User: The target is SsrA-binding protein, with this sequence: MSKKNSKNKAGSNTIALNRSARHEYFIEEKIEAGLSLQGWEVKSLRAGKANISEAYVIFRDGEAYLFGSSFLPLQAASSHVVCDPTRTRKLLLSRRELDKLESLIARQGYTVVPLALYWKQCWVKVEIGLVKGKKEHDKREDTKAREWDREKARIMKNKHRG
The starting minibinder is: GLEDLSPEMLEYVKRAIKVVEKEKGNVDEYYAEKDGDEAVILVPGLRVLVFVDDDGEIYPTEMTEERAEELLEELQ

A model of the two together, with the target as the first chain:
């Protein structure tokens, strides 16, 4: 027996999901943020033309921005508007939320990534996740190894030059 | 301004304002400008910008206080 109910349709208001996030990260906390958009971007989101899988949140000058999200412009977008699909977009969070997230990222090795992009009534919202890599230790060791490899190459060049 | 909008677009703007009032709060003042065949509405007290196309579809977005003040200055 099939009971397909619209009231149970997960993602009925969903625009985009970061499907790999639960696989890549331990999600410590989820926060709902607003998103400051241009008109063509809202039109693109209504058509479901968004990808947040490679996006993350950056913090600058006490504000938060969604970096690396891709909104595909609709063909009918106004010709006098520059439509950058990967424009960095400002997140709208309370001061308390911003201070908390910025402190945790700076001191505890957390990262903030978008988990979902969705409609709340007619407004675009993004659920962001305070996350920690499931293999964060391994990633840090890989980074240190790459940095050491670069430094070794630099040293070897100096020896040959000398 | 409102005076540049067709009667049809004015009706769309009124409907857009009702949506904003239902979802965000009371609208004490707003500014609307013609943008080709479309319209742009600024609701500075609620920090909302609404794009209205020629079919009457509404595309609202939120903004910061600083952005709202910039736009208000441009409209004055």
């Amino acid at each position: 027996m099939s009971k397909k109910n619209s009231k149970n349709k997960a993602g009925s208001n969903t625009i985009a999901l970061n499907r790999s996030a639960r696989h890549e990260y331990f999600i410590e906390e989820k926060i709902e943020a607003g998103l400051s958009l241009q008109g063509w971007e809202v039109k693109s989101l209504r058509a479901g033309k968004a990808n947040i899988s490679e996006a993350y949140v950056i913090f600058r000058d006490g504000e938060a921005y969604l970096f690396g999200s891709s909104f595909l412009p609709l063909q009918a977008a106004s010709s006098h508007v520059v439509c950058d699909p990967t424009r960095t977009r400002k997140l709208l969070l309370s001061r308390r939320e911003l201070d908390k997230l910025e402190s945790l990222i700076a001191r505890q090795g957390y990262t903030v990534v978008p988990l979902a992009l969705y409609w709340k009534q007619c407004w675009v919202k993004v659920e962001i996740g305070l996350v920690k890599g499931k293999k964060e230790h391994d990633k840090r060791e890989d980074t240190k190894a790459r940095e050491w490899d670069r430094e070794k190459a630099r040293i070897m060049k100096n020896k040959h030059r000398g | 301004g409102l005076e540049d909008l067709s009667p049809e677009m004015l009706e769309y703007v009124k409907r857009a304002i009702k949506v904003v009032e239902k979802e965000k709060g009371n609208v004490d003042e707003y500014y609307a400008e013609k943008d080709g065949d479309e319209a742009v509405i600024l609701v500075p007290g609620l920090r909302v910008l609404v794009f209205v196309d020629d079919d009457g579809e509404i595309y609202p977005t939120e903004m910061t206080e600083e952005r709202a003040e910039e736009l208000l200055e441009e409209l004055q």

Reply: All the structures and binding changes discussed here are computational predictions, not experimental observations.

User: Does K24N, in the binder's first helix, strengthen predicted binding?

Reply: No, predicted binding gets weaker. The substitution trades a long, positive side chain for a short, neutral one, but neither version settles reliably on the target, so contacts cannot explain the difference. The starting design remains the baseline.

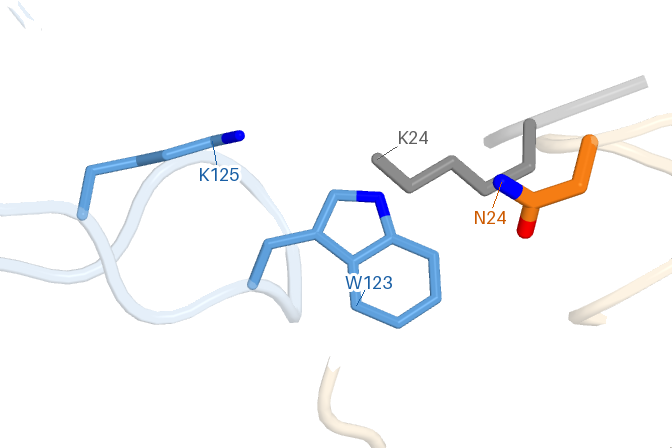
K24N near the target's W123 and K125, with the old side chain in gray, the new one in orange and target residues in blue. Dashes in these pictures mark polar contacts in a single prediction; the text goes by what most predictions agree on, which may be fewer bonds.

User: With T64A, in a binder loop, is modelled binding tightened or loosened?

Reply: Greatly tightened, by the look of the prediction. The binder now has a well-defined placement, with A64 resting against the target's K90. Alanine's methyl group may fit beside the lysine's hydrocarbon stem where the branched, polar threonine does not. This becomes the baseline.

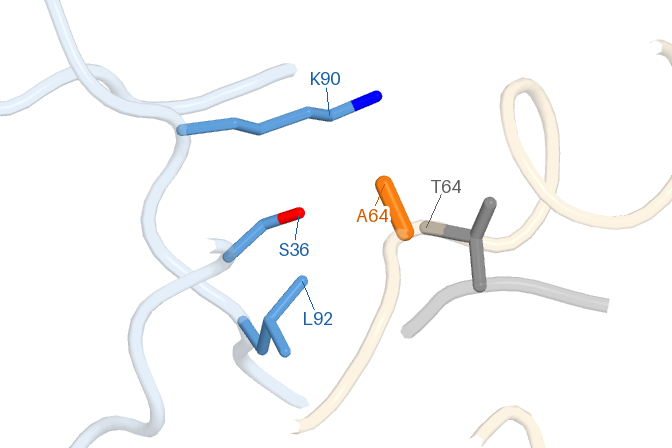
T64A with the target's S36, K90 and L92.

User: How would you describe the predicted impact of D53N, in the binder's third strand?

Reply: Strongly negative, most likely. D53 only grazes the target's K43, yet with asparagine the binder has no dependable placement. The two side chains are similar in size, which suggests that the negative charge matters near this basic part of the target. D53 stays.

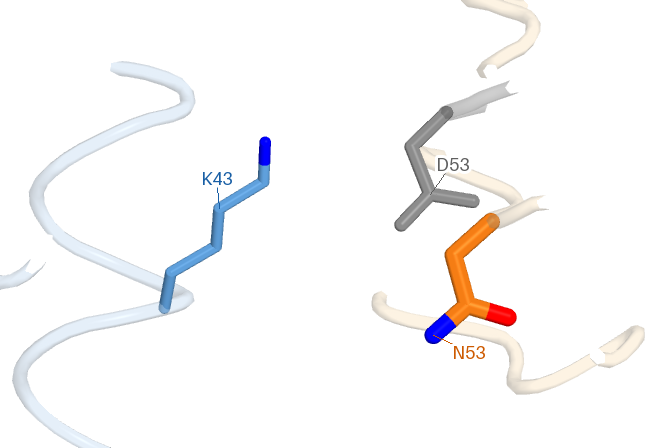
D53N with the target's K43.

User: Is predicted binding preserved when D53N is paired with L71W, in the binder's second helix?

Reply: No, it is predicted to fall sharply. L71 has no consistent contact with the target, D53 brushes K43, and the variant's placement is uncertain. D53N alone already does this much, so we learn only that tryptophan fails to rescue it. Neither substitution is kept.

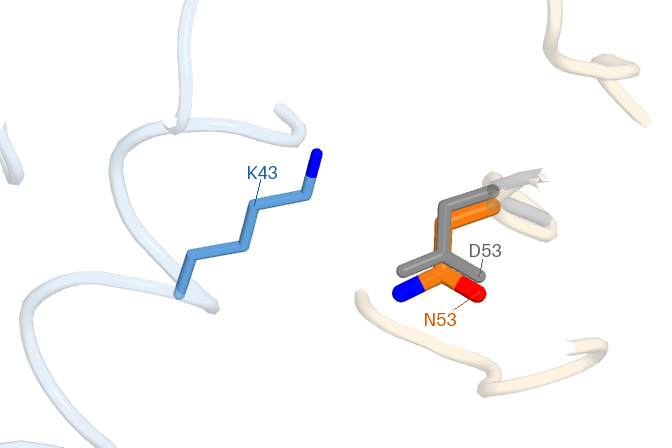
D53N near the target's K43, with the variant laid onto the earlier design's pose.

User: Does E57D, in the binder's fourth strand, strengthen modelled binding?

Reply: No, modelled binding weakens. E57 forms a salt bridge with the target's R46, whereas D57 finds no lasting partner. Aspartate has the same charge but is one carbon shorter, so reach seems to be the problem. A new hydrogen bond from the binder's E62 backbone to the target's S36 does not compensate, and E57 stays.

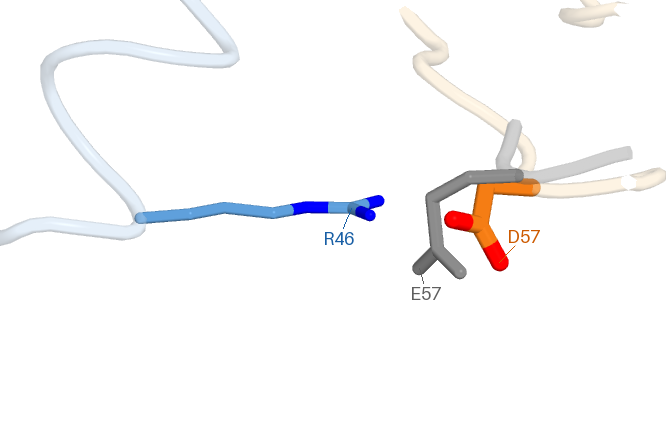
E57D with the target's R46.

User: With the loop substitutions L46D and A64T together, is predicted binding tightened or loosened?

Reply: Much loosened, going by the prediction. The binder's L46 makes no regular target contact, while A64 lies against the target's K90, and changing both leaves the binding position unresolved. Restoring the starting threonine is a plausible cause, given the T64A step, but the share due to L46D is unknown. The baseline is unchanged.

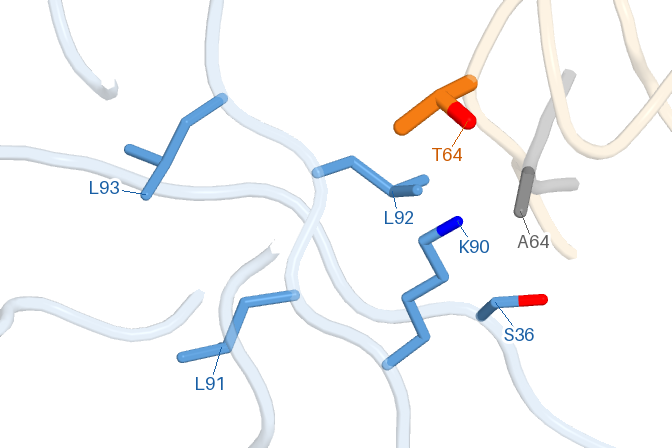
A64T near the target's S36, K90 and L92, with the variant laid onto the earlier design's pose.

User: What is the expected impact of M63I, in the loop after the binder's fourth strand?

Reply: Positive, most likely. Methionine and isoleucine both just skim the target's S36 and L92, so the contacts do not account for the gain. The less flexible isoleucine might steady the loop. M63I joins the baseline.

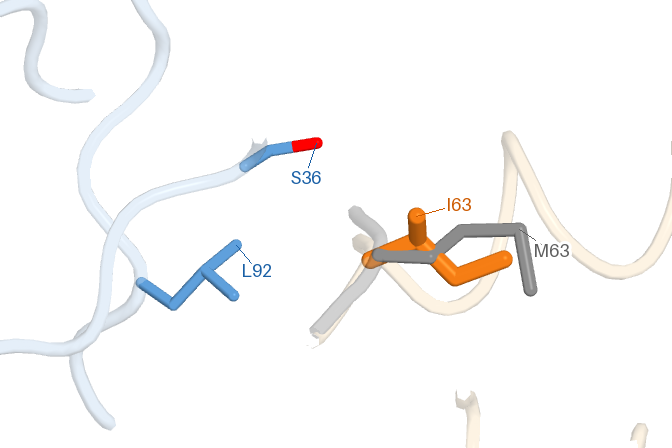
M63I with the target's S36 and L92.

User: Is modelled binding preserved with E62P, in the binder's fourth strand?

Reply: No, it is heavily reduced in the model. E62 forms a salt bridge with the target's K125, and the proline variant cannot be placed with any certainty. Proline removes the charge, restricts the backbone and lacks an amide hydrogen, any of which could hurt in a strand. E62 stays.

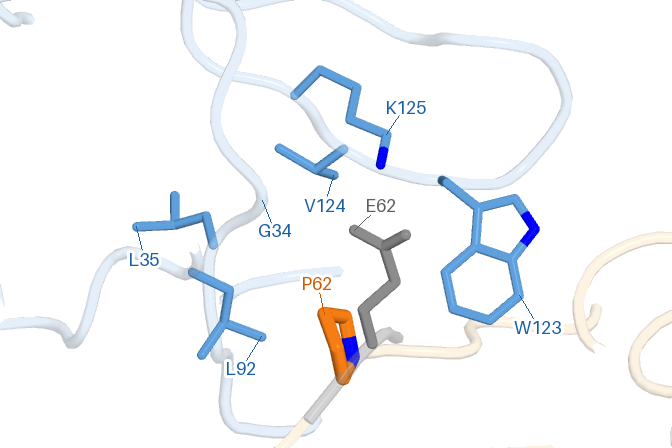
E62P with the target's L35, V124, K125 and neighboring residues.

User: Do K24Q and E66T, one in each binder helix, strengthen predicted binding?

Reply: No, predicted binding gets much weaker. The binder's K24 lies against the target's W123, though close to the similarly charged K125. Its E66 pairs with the target's K90, though close to the acidic E63. The substitutions remove both possible repulsions, but also the salt bridge, and no clear binding arrangement remains. Their effects cannot be separated, and both are discarded.

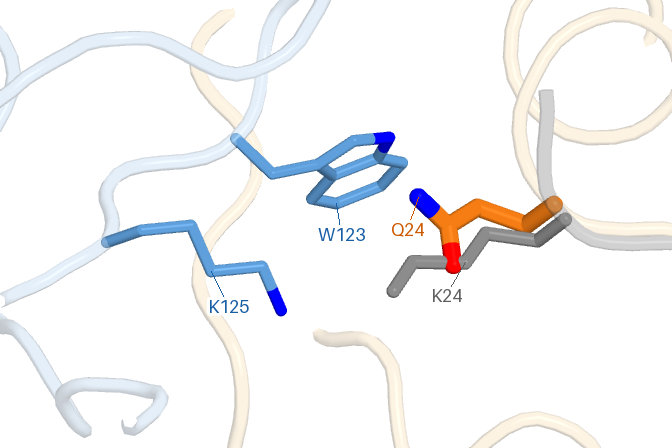
K24Q near the target's W123 and K125, with the variant laid onto the earlier design's pose.

User: With I63W in the binder's loop, is modelled binding tightened or loosened?

Reply: Loosened a great deal, by the look of the model. I63 makes only glancing contact with the target's S36 and L92, but with tryptophan the binder no longer docks convincingly. Since methionine and isoleucine are both accommodated, the large ring is probably too bulky. I63 stays.

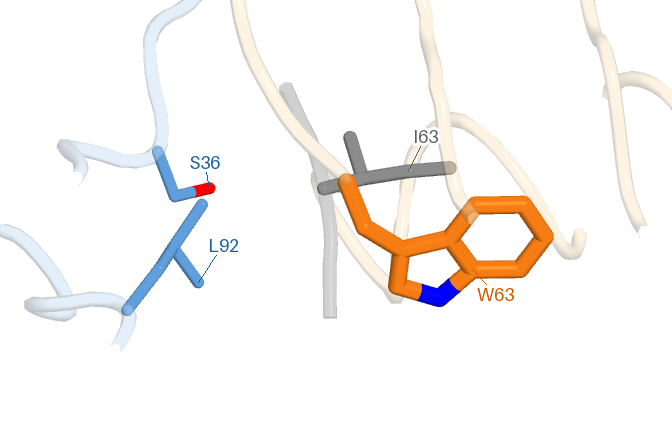
I63W with the target's S36 and L92.

User: How would you describe the predicted impact of F51L and T61V, in the binder's third and fourth strands?

Reply: Strongly negative, most likely. F51 covers the target's Q38 and G39, while the smaller leucine reaches only G39. T61 touches the target's L37 and hydrogen-bonds to its backbone. Valine keeps the touch and adds V42, but has no hydroxyl for the bond. Either loss could be responsible, and the baseline keeps both original residues.

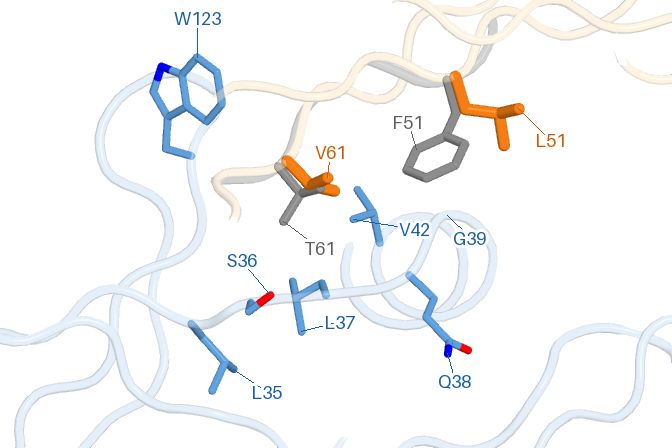
T61V and F51L with the target's L37, Q38, G39, V42 and neighboring residues.

User: Is predicted binding preserved with E38D and P60G, in the binder's second and fourth strands?

Reply: Preserved and improved, according to the prediction. D38 keeps the salt bridge that E38 makes with the target's K43. P60 leans on the target's C122 and W123, whereas G60 forms backbone-to-backbone hydrogen bonds with C122 and V124. Glycine supplies the amide hydrogen that proline lacks, plausibly letting the binder's strand pair with the target's.

The binder also shifts. Its V20 meets the target's W123, and its D35 gains a salt bridge and a backbone hydrogen bond to K43. In exchange, its E23 stops packing against W123, its F51 leaves Q38, and its I58 loses a backbone hydrogen bond to R46. Neither substitution is tested alone, so the credit belongs to the pair, which enters the baseline.

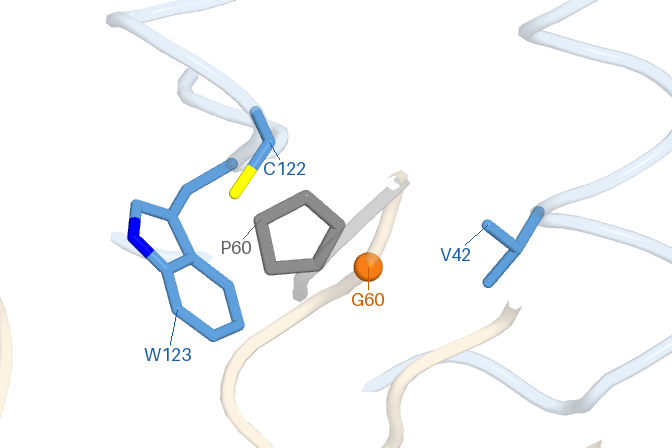
P60G with the target's V42, C122 and W123, with the old binder laid onto the new pose.

User: Does R67E, in the binder's second helix, strengthen modelled binding?

Reply: No, modelled binding gets weaker. R67 lightly brushes the target's S36, L37 and Q38, while glutamate gains a hydrogen bond to S36 and a salt bridge with the target's R87. These look favorable, so the contacts leave the result unexplained. R67 stays.

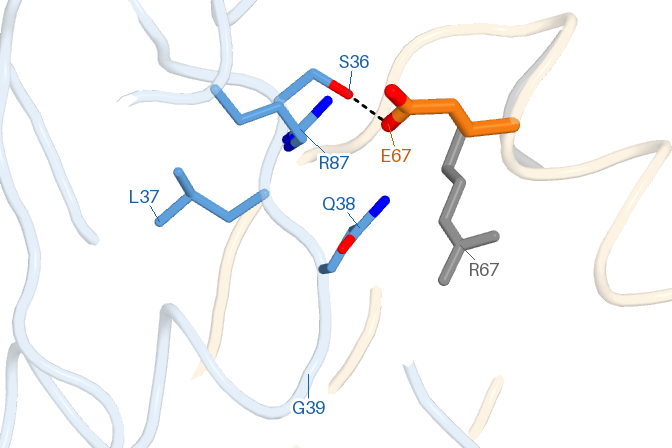
R67E with the target's S36, L37, Q38 and R87.

User: With K18E and E74Q, one in each binder helix, is predicted binding tightened or loosened?

Reply: Seemingly neither, in the prediction. Neither position engages the target consistently before or after, which may be why the charge changes are tolerated. The binder's D35 loses its backbone hydrogen bond to the target's K43 at no evident cost. The baseline stays as it is.

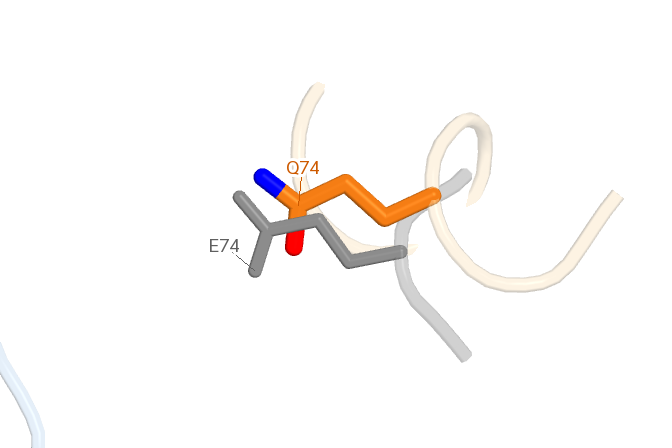
E74Q, with no target residue close enough to be drawn.

User: What is the expected impact of A64P, in the binder's loop?

Reply: Very negative, most likely. In the current baseline, A64 sits against the target's K90 and hydrogen-bonds to S36 through its backbone. With proline, the binder's position becomes uncertain. The ring may disrupt that bond or crowd a spot that also seems unsuited to threonine. A64 stays.

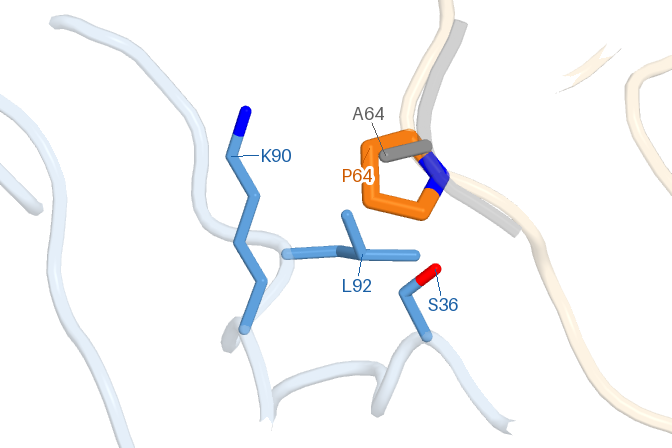
A64P near the target's S36, K90 and L92, with the variant laid onto the earlier design's pose.

User: Is modelled binding preserved with D53W, in the binder's third strand?

Reply: No, it drops steeply in the model. D53 now lies against the target's R46 and forms a salt bridge with it. Tryptophan contacts K43 and R46 but carries no charge. The binder's D55 picks up a salt bridge to R46, yet its F51 and D35 lose contacts with K43, and its Y59 leaves the target's V42. Together with D53N, this suggests that the position needs its negative charge, and D53 stays.

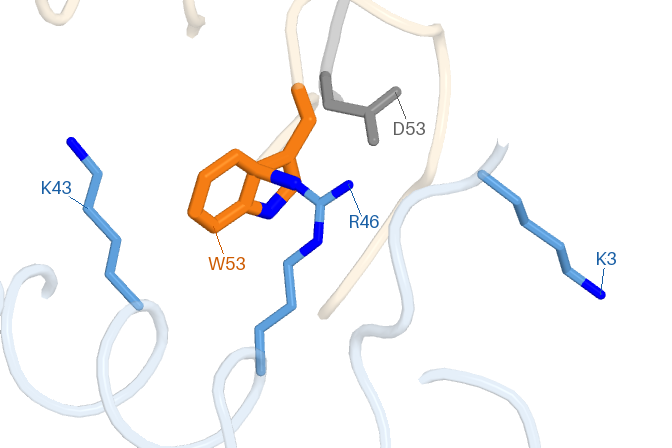
D53W with the target's K3, K43 and R46.

User: Does Y59R, in the binder's fourth strand, strengthen predicted binding?

Reply: No, predicted binding weakens. Y59 nestles against the target's V42, R46 and W119. Arginine keeps the last two and hydrogen-bonds to the backbone of the target's Q121, but gives up V42. The binder's D53 and E57 also lose their salt bridges to R46, with D38 forming one instead. A positive charge beside R46 probably disturbs those pairings. Y59 stays.

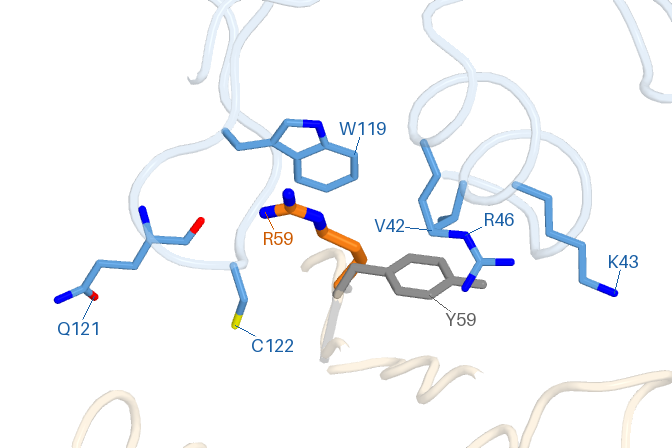
Y59R with the target's V42, R46, W119 and Q121.

User: With V50M, in the binder's third strand, is modelled binding tightened or loosened?

Reply: Seemingly neither, in the model. Both side chains rest on the target's W123, so either nonpolar residue appears to serve. The binder's A64 loses its contact with K90, and its D35 the backbone bond to K43, without a clear penalty. The baseline keeps V50.

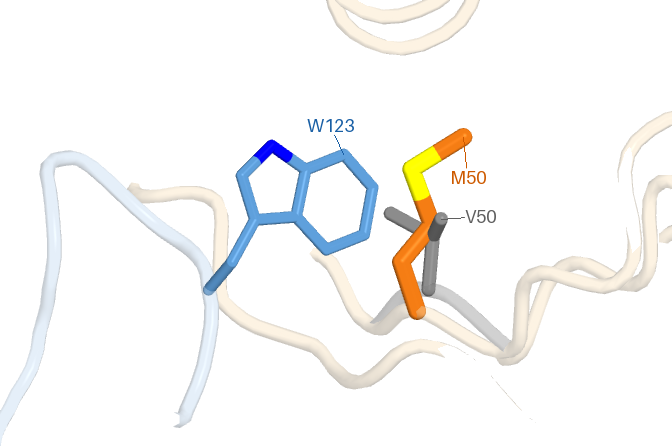
V50M with the target's W123.

User: Which design comes out best overall?

Reply: The one carrying T64A, M63I, E38D and P60G. It has a well-defined modelled interface and is predicted to bind far better than the start. Its sequence is: GLEDLSPEMLEYVKRAIKVVEKEKGNVDEYYAEKDGDDAVILVPGLRVLVFVDDDGEIYGTEIAEERAEELLEELQ

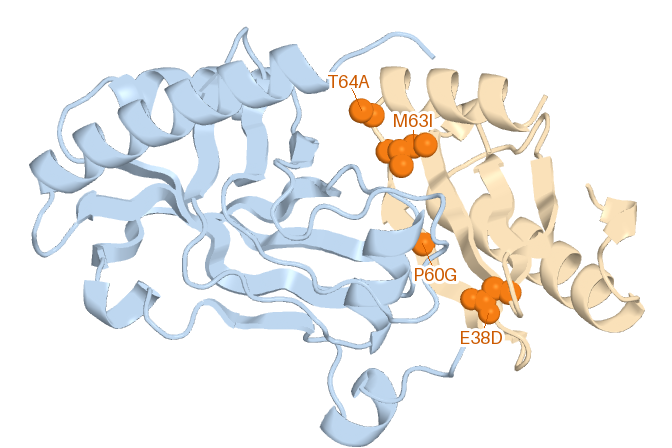
The whole final complex, with the target in pale blue, the binder in pale orange and side chains that differ from the start as orange spheres.

User: What does this target want from a binder?

Reply: The predictions favor a binder strand that pairs with the target's backbone at C122 and V124. G60 does this here, although its benefit is seen only together with E38D. Beside it, T61 offers a hydroxyl to the target's backbone, now at L35.

They also favor acidic side chains facing the target's basic ones: D53 and the longer E57 for R46, D35 and D38 for K43, E62 for K125, and E66 for K90. The clearest evidence is for D53 and E57, and R67E shows that an added salt bridge is no guarantee of improvement.

Nonpolar contacts complete the interface. The binder's aromatic F51 and Y59 cover the target around V42, while its V20, K24, V48 and V50 gather on W123, with methionine tolerated at 50. In the binder's loop, the predictions favor isoleucine at 63 and a small alanine at 64.

The binder changes to avoid, on these predictions, are removing the charge at 53, shortening the acid at 57, placing arginine at 59, putting proline at 62 or 64, and adding bulk with tryptophan at 63 or threonine at 64.